Nanobody replacements against an HTH arsR-type domain-containing protein

The target, an HTH arsR-type domain-containing protein: MAKYFPATSEVFQALGDPTRCAIVSALGHGEQSVSALAAPFDMALPSFMKHLAVLERCGLIRTSKLGRTRTCELVPDGLTQAGQWLASQRAMWEKRSDRMANFVENLHVEEQTHGKRRRRS

The starting nanobody, numbered sequentially rather than by an antibody scheme: QVQLQESGGGLVQPGGSLRLSCAASGFTFSDKLMYWVRQAPGEGREWVSVIDADGDMTYYADSVKGRFTIARDNVKNTLYLLMDSLKSDDTAVYYCAAQRDPNNTDLDDDHWGQGTQVTVSS

Backbone model:
């Protein structure tokens, strides 16, 4: 299989479900067997395994066999692009908040100078 | 056309054994997670056992653990459930199922057979 990093939208779609978010959170404490991971989720195992398949398909988890036990673990790089996208968005939103605060502070001078928009397009 | 056909059900005394079979066609059997579900009269459906696509990993509901064995033959496209130490509580229609769309967690959208009756009665 060729390696790839999942598209940001695929990761967010996978994590748009509370069960899958809880699965990822649970694996943050280390790898677990499928059986141990499923135990606190009150659902039929075939349904639980569909959630695992979605997470594995988008590259957030992988499973491997160790003896007679299949284990799940987080893929270390699986959240990288989604995390970078979120950080970029938060920085942009913070800059907008800062510009709004500066805009309010500059209202007293705006009418005479028109310089308020020397950087505006 | 996807087809799943169960067989091997019947009447058995408590403590007896049965082997259920499920012949599959119309899809790539070796790519699919397969499972058994049962439904007793007047009850909801209960998952019984799950086996992954290559047959390496098997899972059992607590109610059947230690008594039932799931297996698959990817050459013959057949799923099995070996049932030992049967109890009256095991009386149900047993359905073979194949995973279809992992994005749809409603099991009713998976592929299902017609079911085979298992009756455990003295």
């Amino acid at each position: 299989m060729a390696k790839y990093f999942p598209a940001t939208s695929e990761v967010f779609q996978a994590l748009g479900d509370p069960t899958r978010c809880a699965i990822v959170s649970a694996l943050g404490h280390g790898e677990q067997s499928v059986s141990a991971l499923a135990a606190p989720f009150d659902m039929a195992l075939p349904s639980f395994m569909k959630h695992l398949a979605v997470l594995e398909r988008c590259g957030l988890i992988r499973t491997s066999k160790l003896g007679r036990t299949r284990t799940c673990e987080l893929v270390p790089d699986g959240l990288t692009q989604a995390g970078q996208w979120l950080a970029s968005q938060r920085a942009m939103w913070e800059k907008r908040s800062d510009r709004m605060a500066n805009f309010v502070e500059n209202l007293h001078v705006e009418e005479q100078t028109h310089g308020k928009r020397r950087r505006r397009s | 056309q996807v087809q799943l056909q169960e067989s091997g059900g019947g009447l058995v005394q408590p403590g007896g054994s049965l082997r259920l079979s499920c012949a599959a066609s119309g899809f790539t059997f070796s790519d699919k997670l397969m499972y058994w579900v049962r439904q007793a009269p007047g009850e909801g459906r209960e998952w019984v056992s799950v086996i992954d696509a290559d047959g390496d990993m098997t899972y059992y509901a607590d109610s059947v653990k230690g008594r039932f064995t799931i297996a698959r033959d990817n050459v013959k496209n057949t799923l099995y459930l070996l049932m030992d130490s049967l109890k009256s509580d095991d009386t149900a229609v047993y359905y073979c199922a194949a995973q279809r769309d992992p994005n749809n967690t409603d099991l009713d959208d998976d592929h299902w057979g017609q079911g085979t009756q298992v009756t455990v009665s003295s």

All structures and binding effects described here were predicted by computer, and none was measured.

Round 1. The binder's methionine 57 was changed to lysine and proline 102 to arginine. Met57 had rested against the target's Arg68, Thr69 and Arg70, and Pro102 against its Lys50. The takeaway was that predicted binding held about steady, so the starting design stayed. Lys57 formed a salt bridge with target Glu56, while Arg102 made a backbone hydrogen bond to target Arg57 but brought two positive charges together. Salt bridges to the target's Lys65 and Arg70 disappeared, so gains and losses may have cancelled.

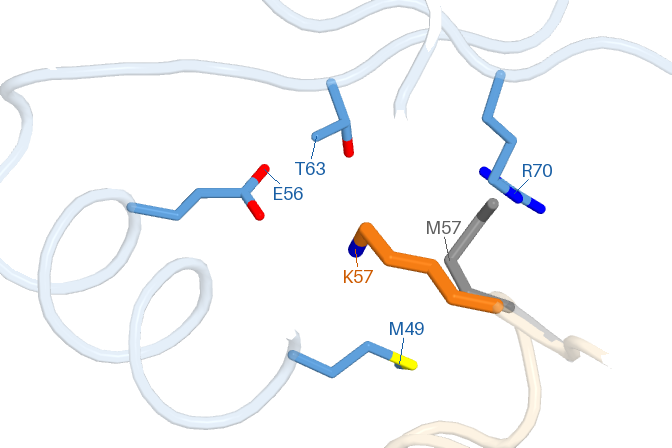
Methionine 57 to lysine near target Glu56, Thr63 and Arg70, with the old binder laid onto the new pose, the old side chain gray, the new one orange and target residues blue. Here and below, any dashes link polar atoms that lie close in one sampled model; some don't hold up in repeat predictions, and the text doesn't count them.

Round 2. The binder's aspartate 54 went to tryptophan and leucine 107 to methionine. Asp54 had made no lasting contact, whereas Leu107 had lain against the target's Pro46 and Ser47. The thing to know about this pair was that it greatly weakened the modelled interaction, and it was dropped. The variant could not be placed reliably on the target, leaving no contacts to explain the loss.

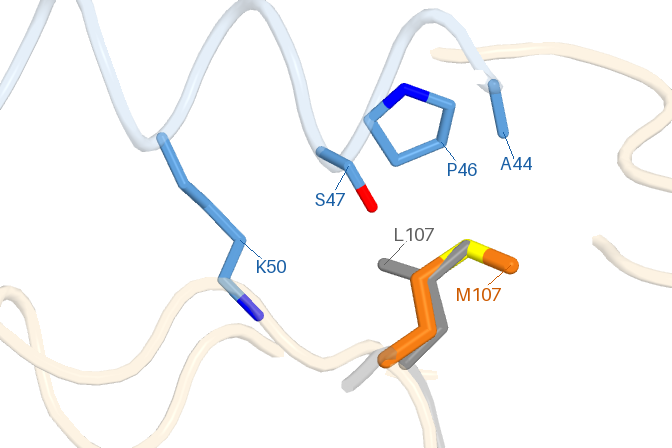
Leucine 107 to methionine beside target Ala44, Pro46, Ser47 and Lys50.

Round 3. In the binder's CDR3 loop, glutamine 99 was changed to aspartate and aspartate 110 to leucine. Both had met target Lys50, Gln99 through packing and Asp110 through a salt bridge. Had these replacements been adopted, the target would have been held far more weakly, by prediction. No dependable binding geometry emerged. Removing the lysine's charge partner was a plausible cause, although the two effects could not be separated.

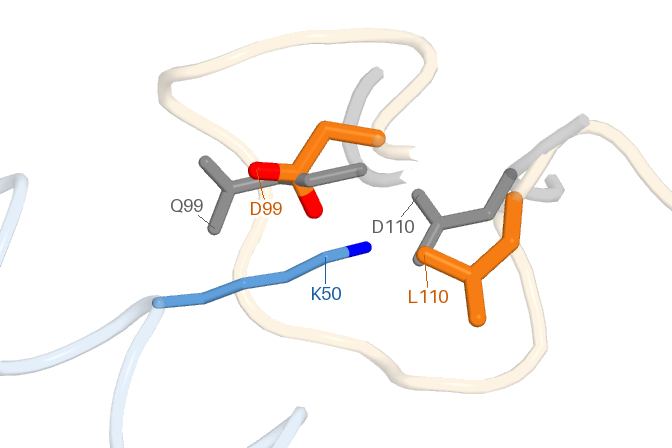
Glutamine 99 to aspartate and aspartate 110 to leucine near target Lys50, with the variant laid onto the earlier pose.

Round 4. In the binder's CDR2, aspartate 52 went to tryptophan and aspartate 56 to serine. They had formed salt bridges with the target's Arg70 and Lys65, respectively. Predicted affinity stood above that of the starting design, making this the best design so far. Trp52 lay against the target's Met49, Leu52, Ala53 and Glu56 and hydrogen-bonded to that glutamate, while Ser56 only grazed its Arg70. A broad indole ring can cover a largely nonpolar helix surface while donating a hydrogen bond. That probably outweighed the lost salt bridges, though neither replacement was tested alone.

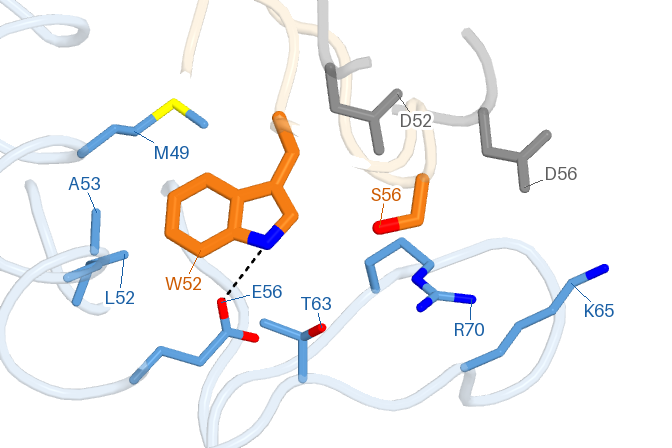
Aspartate 52 to tryptophan and aspartate 56 to serine among target Met49, Leu52, Ala53, Glu56, Lys65 and Arg70.

Round 5. The binder's threonine 58 was changed to isoleucine and threonine 105 to glutamate. Thr58 had no regular partner; Thr105, in CDR3, had touched the target's Lys50 and His51 and made a backbone hydrogen bond to its Ser47. The predicted call was enhanced binding, and both replacements were carried forward. Glu105 kept the backbone bond, hydrogen-bonded to the target's Thr19 and His51, and reached its Met43. The longer side chain likely brought hydrogen-bond acceptors to groups that threonine reached less easily. Ile58 still lacked a steady contact, but an indirect contribution remained possible.

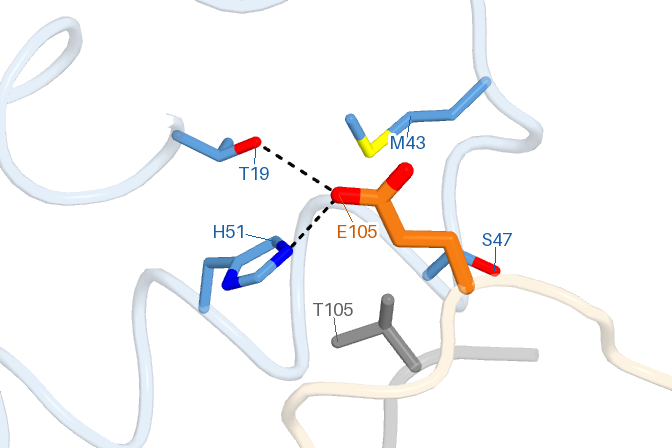
Threonine 105 to glutamate near target Thr19, Met43, Ser47 and His51, with the old binder laid onto the new pose.

Round 6. The binder's aspartate 31 went to glutamine and leucine 107 to histidine. Asp31, in CDR1, had just brushed the target's Arg57, and Leu107 had contacted its Ala44, Pro46 and Ser47. The calculation suggested much poorer binding, so the pair was set aside. The complex had no trustworthy arrangement to inspect, but polar histidine may have suited that mostly nonpolar patch badly.

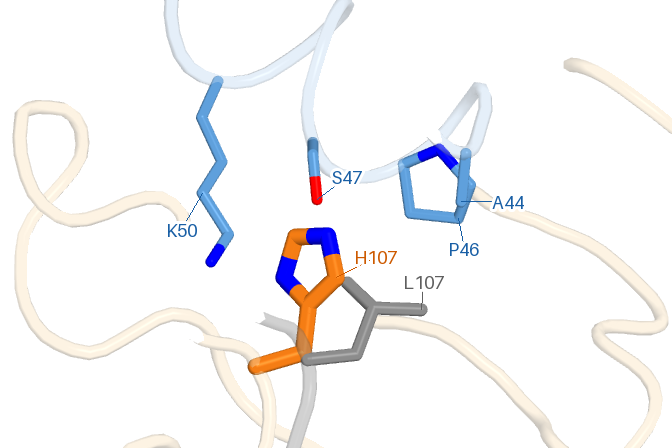
Leucine 107 to histidine near target Ala44, Pro46 and Ser47, with the variant laid onto the earlier pose.

Round 7. The binder's tryptophan 52 was changed to asparagine and glutamate 105 to threonine. Trp52 had covered the target's Met49, Leu52, Ala53 and Glu56, and Glu105 had hydrogen-bonded to its Thr19 and His51. The upshot was that predicted binding deteriorated sharply, and neither replacement was kept. Asn52 scarcely reached target Met49, while Thr105 bonded to the target's Ser47 and His51 but not its Thr19. Both shorter side chains seemed to leave useful surface unengaged.

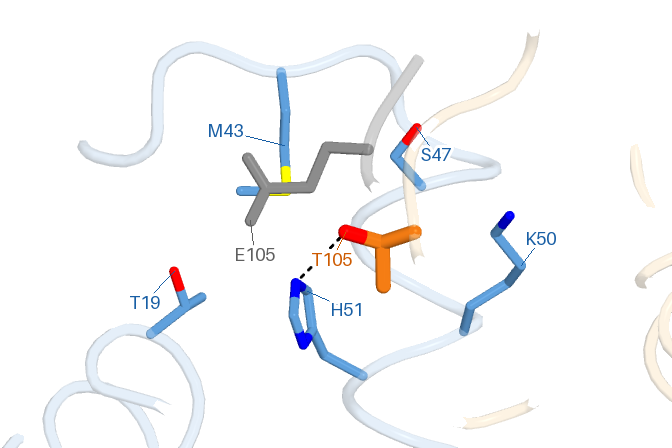
Glutamate 105 to threonine beside target Thr19, Ser47, Lys50 and His51.

Round 8. The binder's glutamine 99, which had leaned on target Lys50, was changed to proline. This replacement strengthened the modelled interaction and became part of the best design so far. Pro99 still touched that lysine, which now also gained a backbone hydrogen bond with binder Asp101 and packing from binder Pro102. Elsewhere, binder Trp52 switched its hydrogen bond from the target's Met49 backbone to its Glu56. Proline restricts backbone motion, so it may have settled CDR3 into a shape that fitted around the lysine.

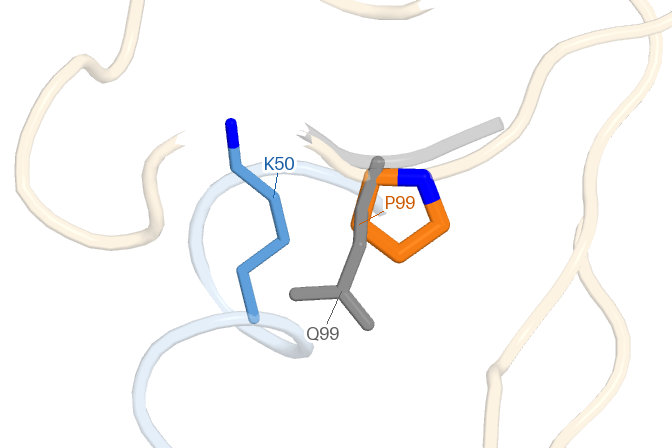
Glutamine 99 to proline beside target Lys50.

Round 9. The binder's proline 102, in contact with the target's Lys50 and Val54, went to alanine. With this replacement the target was expected to be held about equally tightly, and proline stayed. Ala102 kept the lysine contact and lost the valine one, suggesting that neither that contact nor a rigid ring mattered much here.

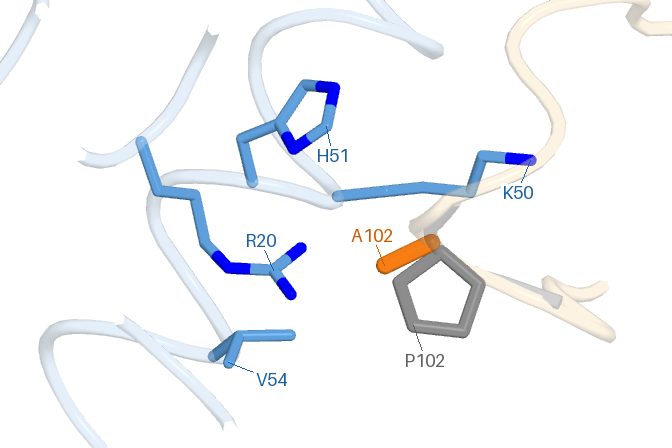
Proline 102 to alanine near target Arg20, Lys50, His51 and Val54.

Round 10. The binder's aspartate 110, the salt-bridge partner of target Lys50, was changed to tyrosine. Computed affinity stood far below that of the best design so far, so aspartate remained. The variant's position on the target was uncertain. A bulky, neutral ring cannot balance a lysine's positive charge, which offered a likely explanation.

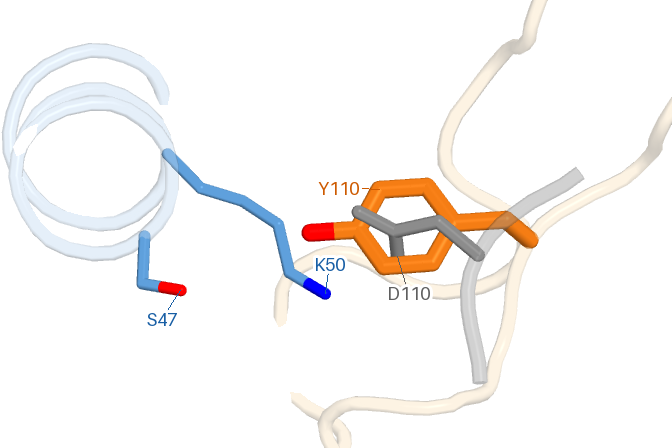
Aspartate 110 to tyrosine near target Ser47 and Lys50.

Round 11. In the binder's CDR2, valine 50 went to isoleucine and tyrosine 59 to glycine. Val50 had touched the target's Pro46 and Met49, and Tyr59 its Val34, Leu45 and Met49. The prediction called for greatly reduced binding, and the pair was discarded. Ile50 added a contact with target Leu45, but Gly59 hardly met that residue and lost the other two. Stripping an aromatic ring from this hydrophobic patch probably cost the most, although Ile50 could not be cleared of a share.

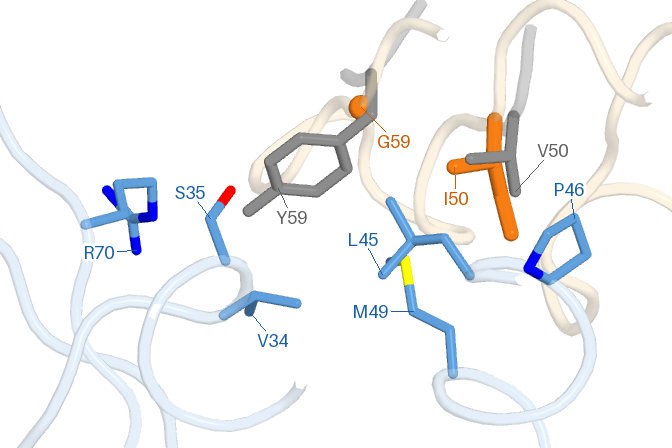
Valine 50 to isoleucine and tyrosine 59 to glycine by target Val34, Leu45, Pro46 and Met49.

Round 12. The binder's aspartate 110, still paired with target Lys50, was changed to leucine, this time alone. Modelling suggested much poorer binding, and the replacement was not retained. No convincing complex was found. Leucine is close to aspartate in size, so together with the tyrosine result this pointed to lost charge rather than added bulk.

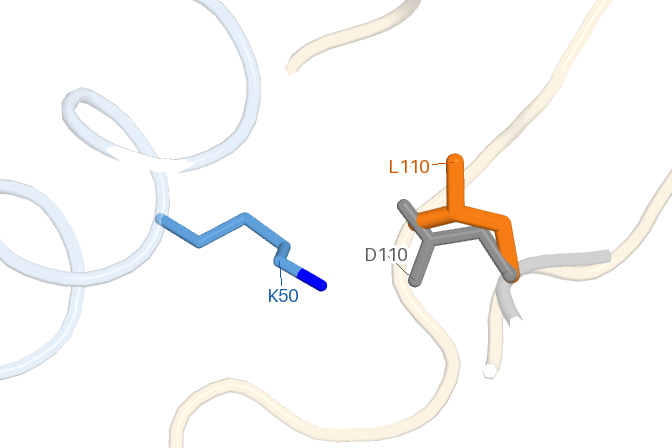
Aspartate 110 to leucine near target Lys50, with the variant laid onto the earlier pose.

Round 13. Tryptophan 52 to asparagine and glutamate 105 to threonine were tried in the binder that now carried Pro99. Trp52 had lain along the target helix from Met49 to Glu56, and Glu105 had bonded to the target's Thr19 and His51. The takeaway was that predicted binding deteriorated, so the best design so far stood. Asn52 only skimmed target Met49, and Thr105 kept its backbone bond to target Ser47 but lost the other two hydrogen bonds. Reduced reach again seemed the likeliest cause.

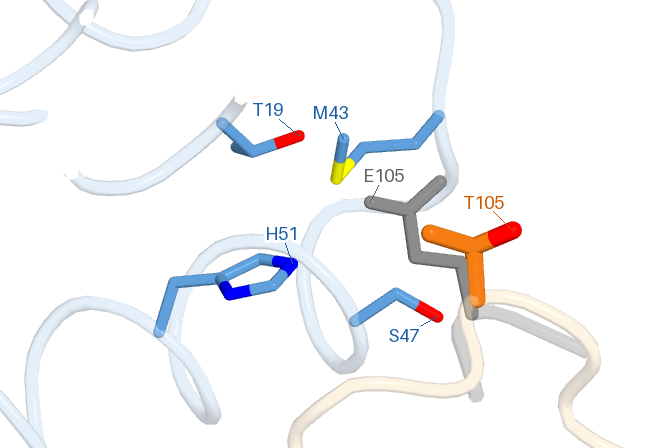
Glutamate 105 to threonine among target Thr19, Met43, Ser47 and His51.

Round 14. The binder's tyrosine 35 went to aspartate and aspartate 101 to isoleucine. Tyr35, in CDR1, had sat against target Pro46, and Asp101 had made a backbone hydrogen bond to target Lys50. Together the replacements severely weakened the computed interaction and were left behind. Without a reliable structure the cause stayed open: a charge beside the target's nonpolar proline or a disturbed CDR3 could each have contributed.

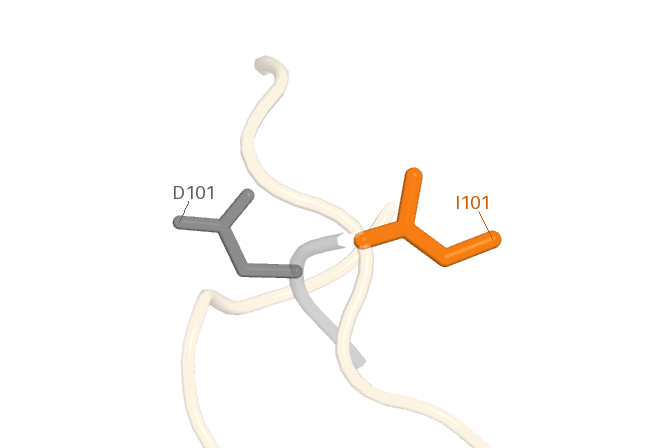
Aspartate 101 to isoleucine, with the variant laid onto the earlier pose and no target residue near enough to draw.

Round 15. The binder's tyrosine 59, which had covered the target's Val34, Leu45 and Met49, was changed to isoleucine. Had this been adopted, the predicted hold on the target would have been far weaker. Ile59 touched the same three residues, so its own contacts did not explain the drop. Binder Trp52 lost its hydrogen bond to target Glu56, hinting that a branched side chain seated CDR2 differently from a flat ring.

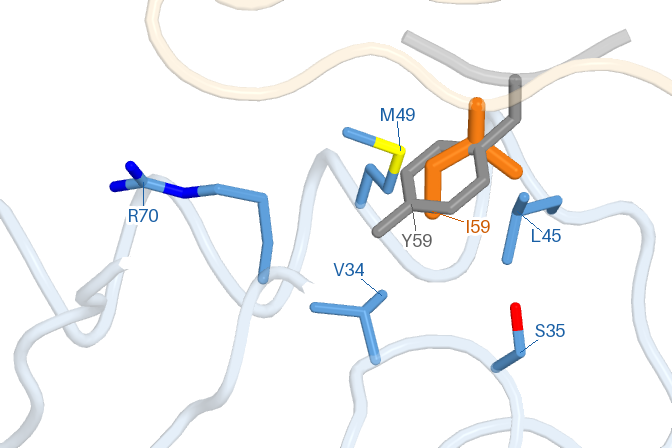
Tyrosine 59 to isoleucine beside target Val34, Leu45 and Met49.

Round 16. The binder's glutamate 105 and leucine 107 both went to valine. Glu105 had engaged the target's Thr19, Met43, Ser47 and His51, and Leu107 its Ala44. Expected affinity stood far below that of the best design so far, which was kept. Val105 lay against the target's Lys50 and His51 but could offer no side-chain hydrogen bonds, and Val107 made only glancing contacts. The binder's Pro99, Asp101 and Pro102 also lost interactions with that lysine, suggesting a wider shift of CDR3.

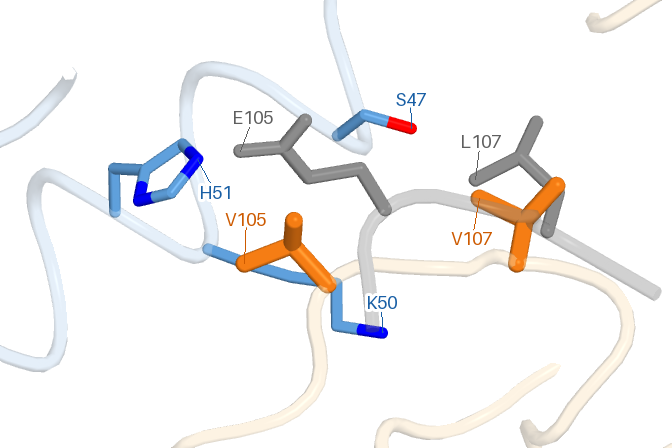
Glutamate 105 to valine and leucine 107 to valine near target Ser47, Lys50 and His51, with the old binder laid onto the new pose.

Round 17. The binder's serine 56 was changed to methionine and proline 99 to leucine. Ser56 had lightly touched target Arg70, and Pro99 had rested on target Lys50. The predicted verdict was sharply reduced binding, and neither went forward. The binding geometry was unresolved. Losing proline's restraint on the loop would have fitted round 8, but the larger Met56 may also have interfered.

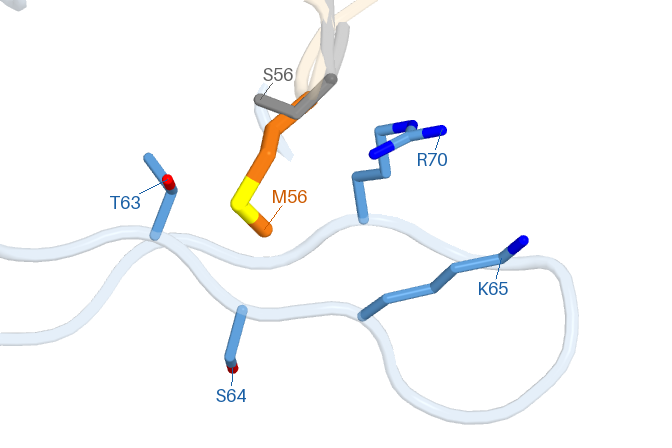
Serine 56 to methionine near target Thr63, Ser64, Lys65 and Arg70.

Round 18. In the binder's CDR1, leucine 33, which had touched the target's Met49 and Lys50, went to tyrosine. The calculation indicated much poorer binding, so leucine stayed. Tyr33 added hydrogen bonds to the backbone of the target's Pro46 and Lys50 and reached its Ala53. However, binder Val50 lost target Pro46, and binder Pro99 and Pro102 lost target Lys50. The larger ring may have won its contacts by displacing its neighbours.

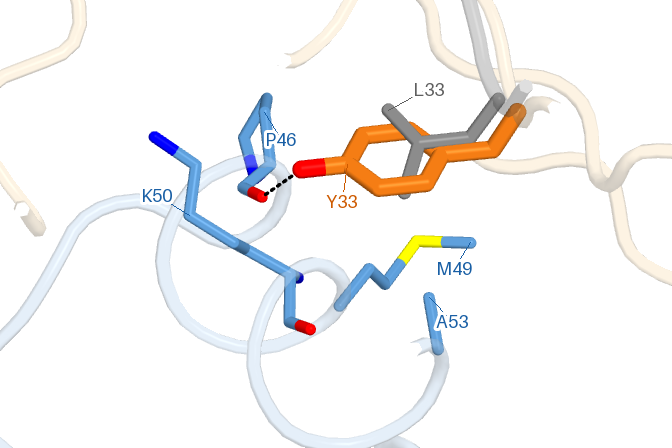
Leucine 33 to tyrosine among target Pro46, Met49, Lys50 and Ala53.

The best design overall came from round 8 and was predicted to bind far better than the start, with a confidently modelled interface. It carried aspartate 52 to tryptophan, aspartate 56 to serine, threonine 58 to isoleucine, glutamine 99 to proline and threonine 105 to glutamate.

Its sequence was: QVQLQESGGGLVQPGGSLRLSCAASGFTFSDKLMYWVRQAPGEGREWVSVIWADGSMIYYADSVKGRFTIARDNVKNTLYLLMDSLKSDDTAVYYCAAPRDPNNEDLDDDHWGQGTQVTVSS

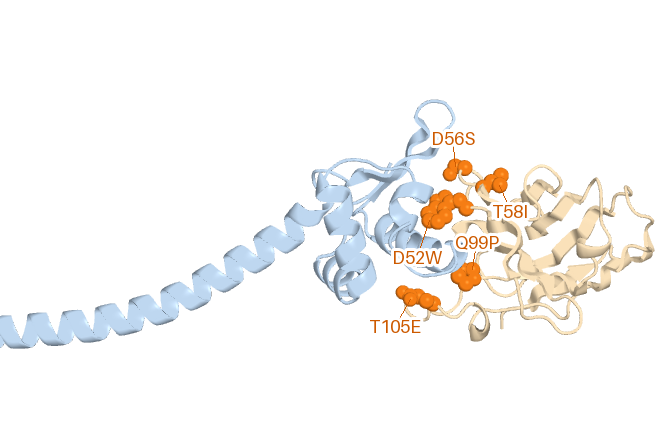
The whole final complex, with the target pale blue, the binder pale orange and side chains that differ from the start as orange spheres.

The predictions favored well-fitted nonpolar cover over the target's Ala44, Leu45, Pro46 and Met49, supplied by the binder's Leu33, Tyr35, Val50, Tyr59, Leu107 and framework Trp47. They preferred tyrosine to an aliphatic side chain at binder position 59, and designs with a large aromatic at 52 lying along the target helix toward Glu56. In CDR3, they favored a negative charge at 110 facing target Lys50, proline at 99, and a long hydrogen-bond acceptor at 105 reaching the target's Thr19 and His51. The evidence for positions 52 and 105 came only from paired replacements.

Binder position 102 tolerated alanine, but the predictions argued against neutral, hydrophobic residues at 110, smaller side chains at 52, 59 or 105, and tyrosine at 33, despite its extra hydrogen bonds. They also disfavored every variant that replaced the binder's Leu107, although each of those carried a second change.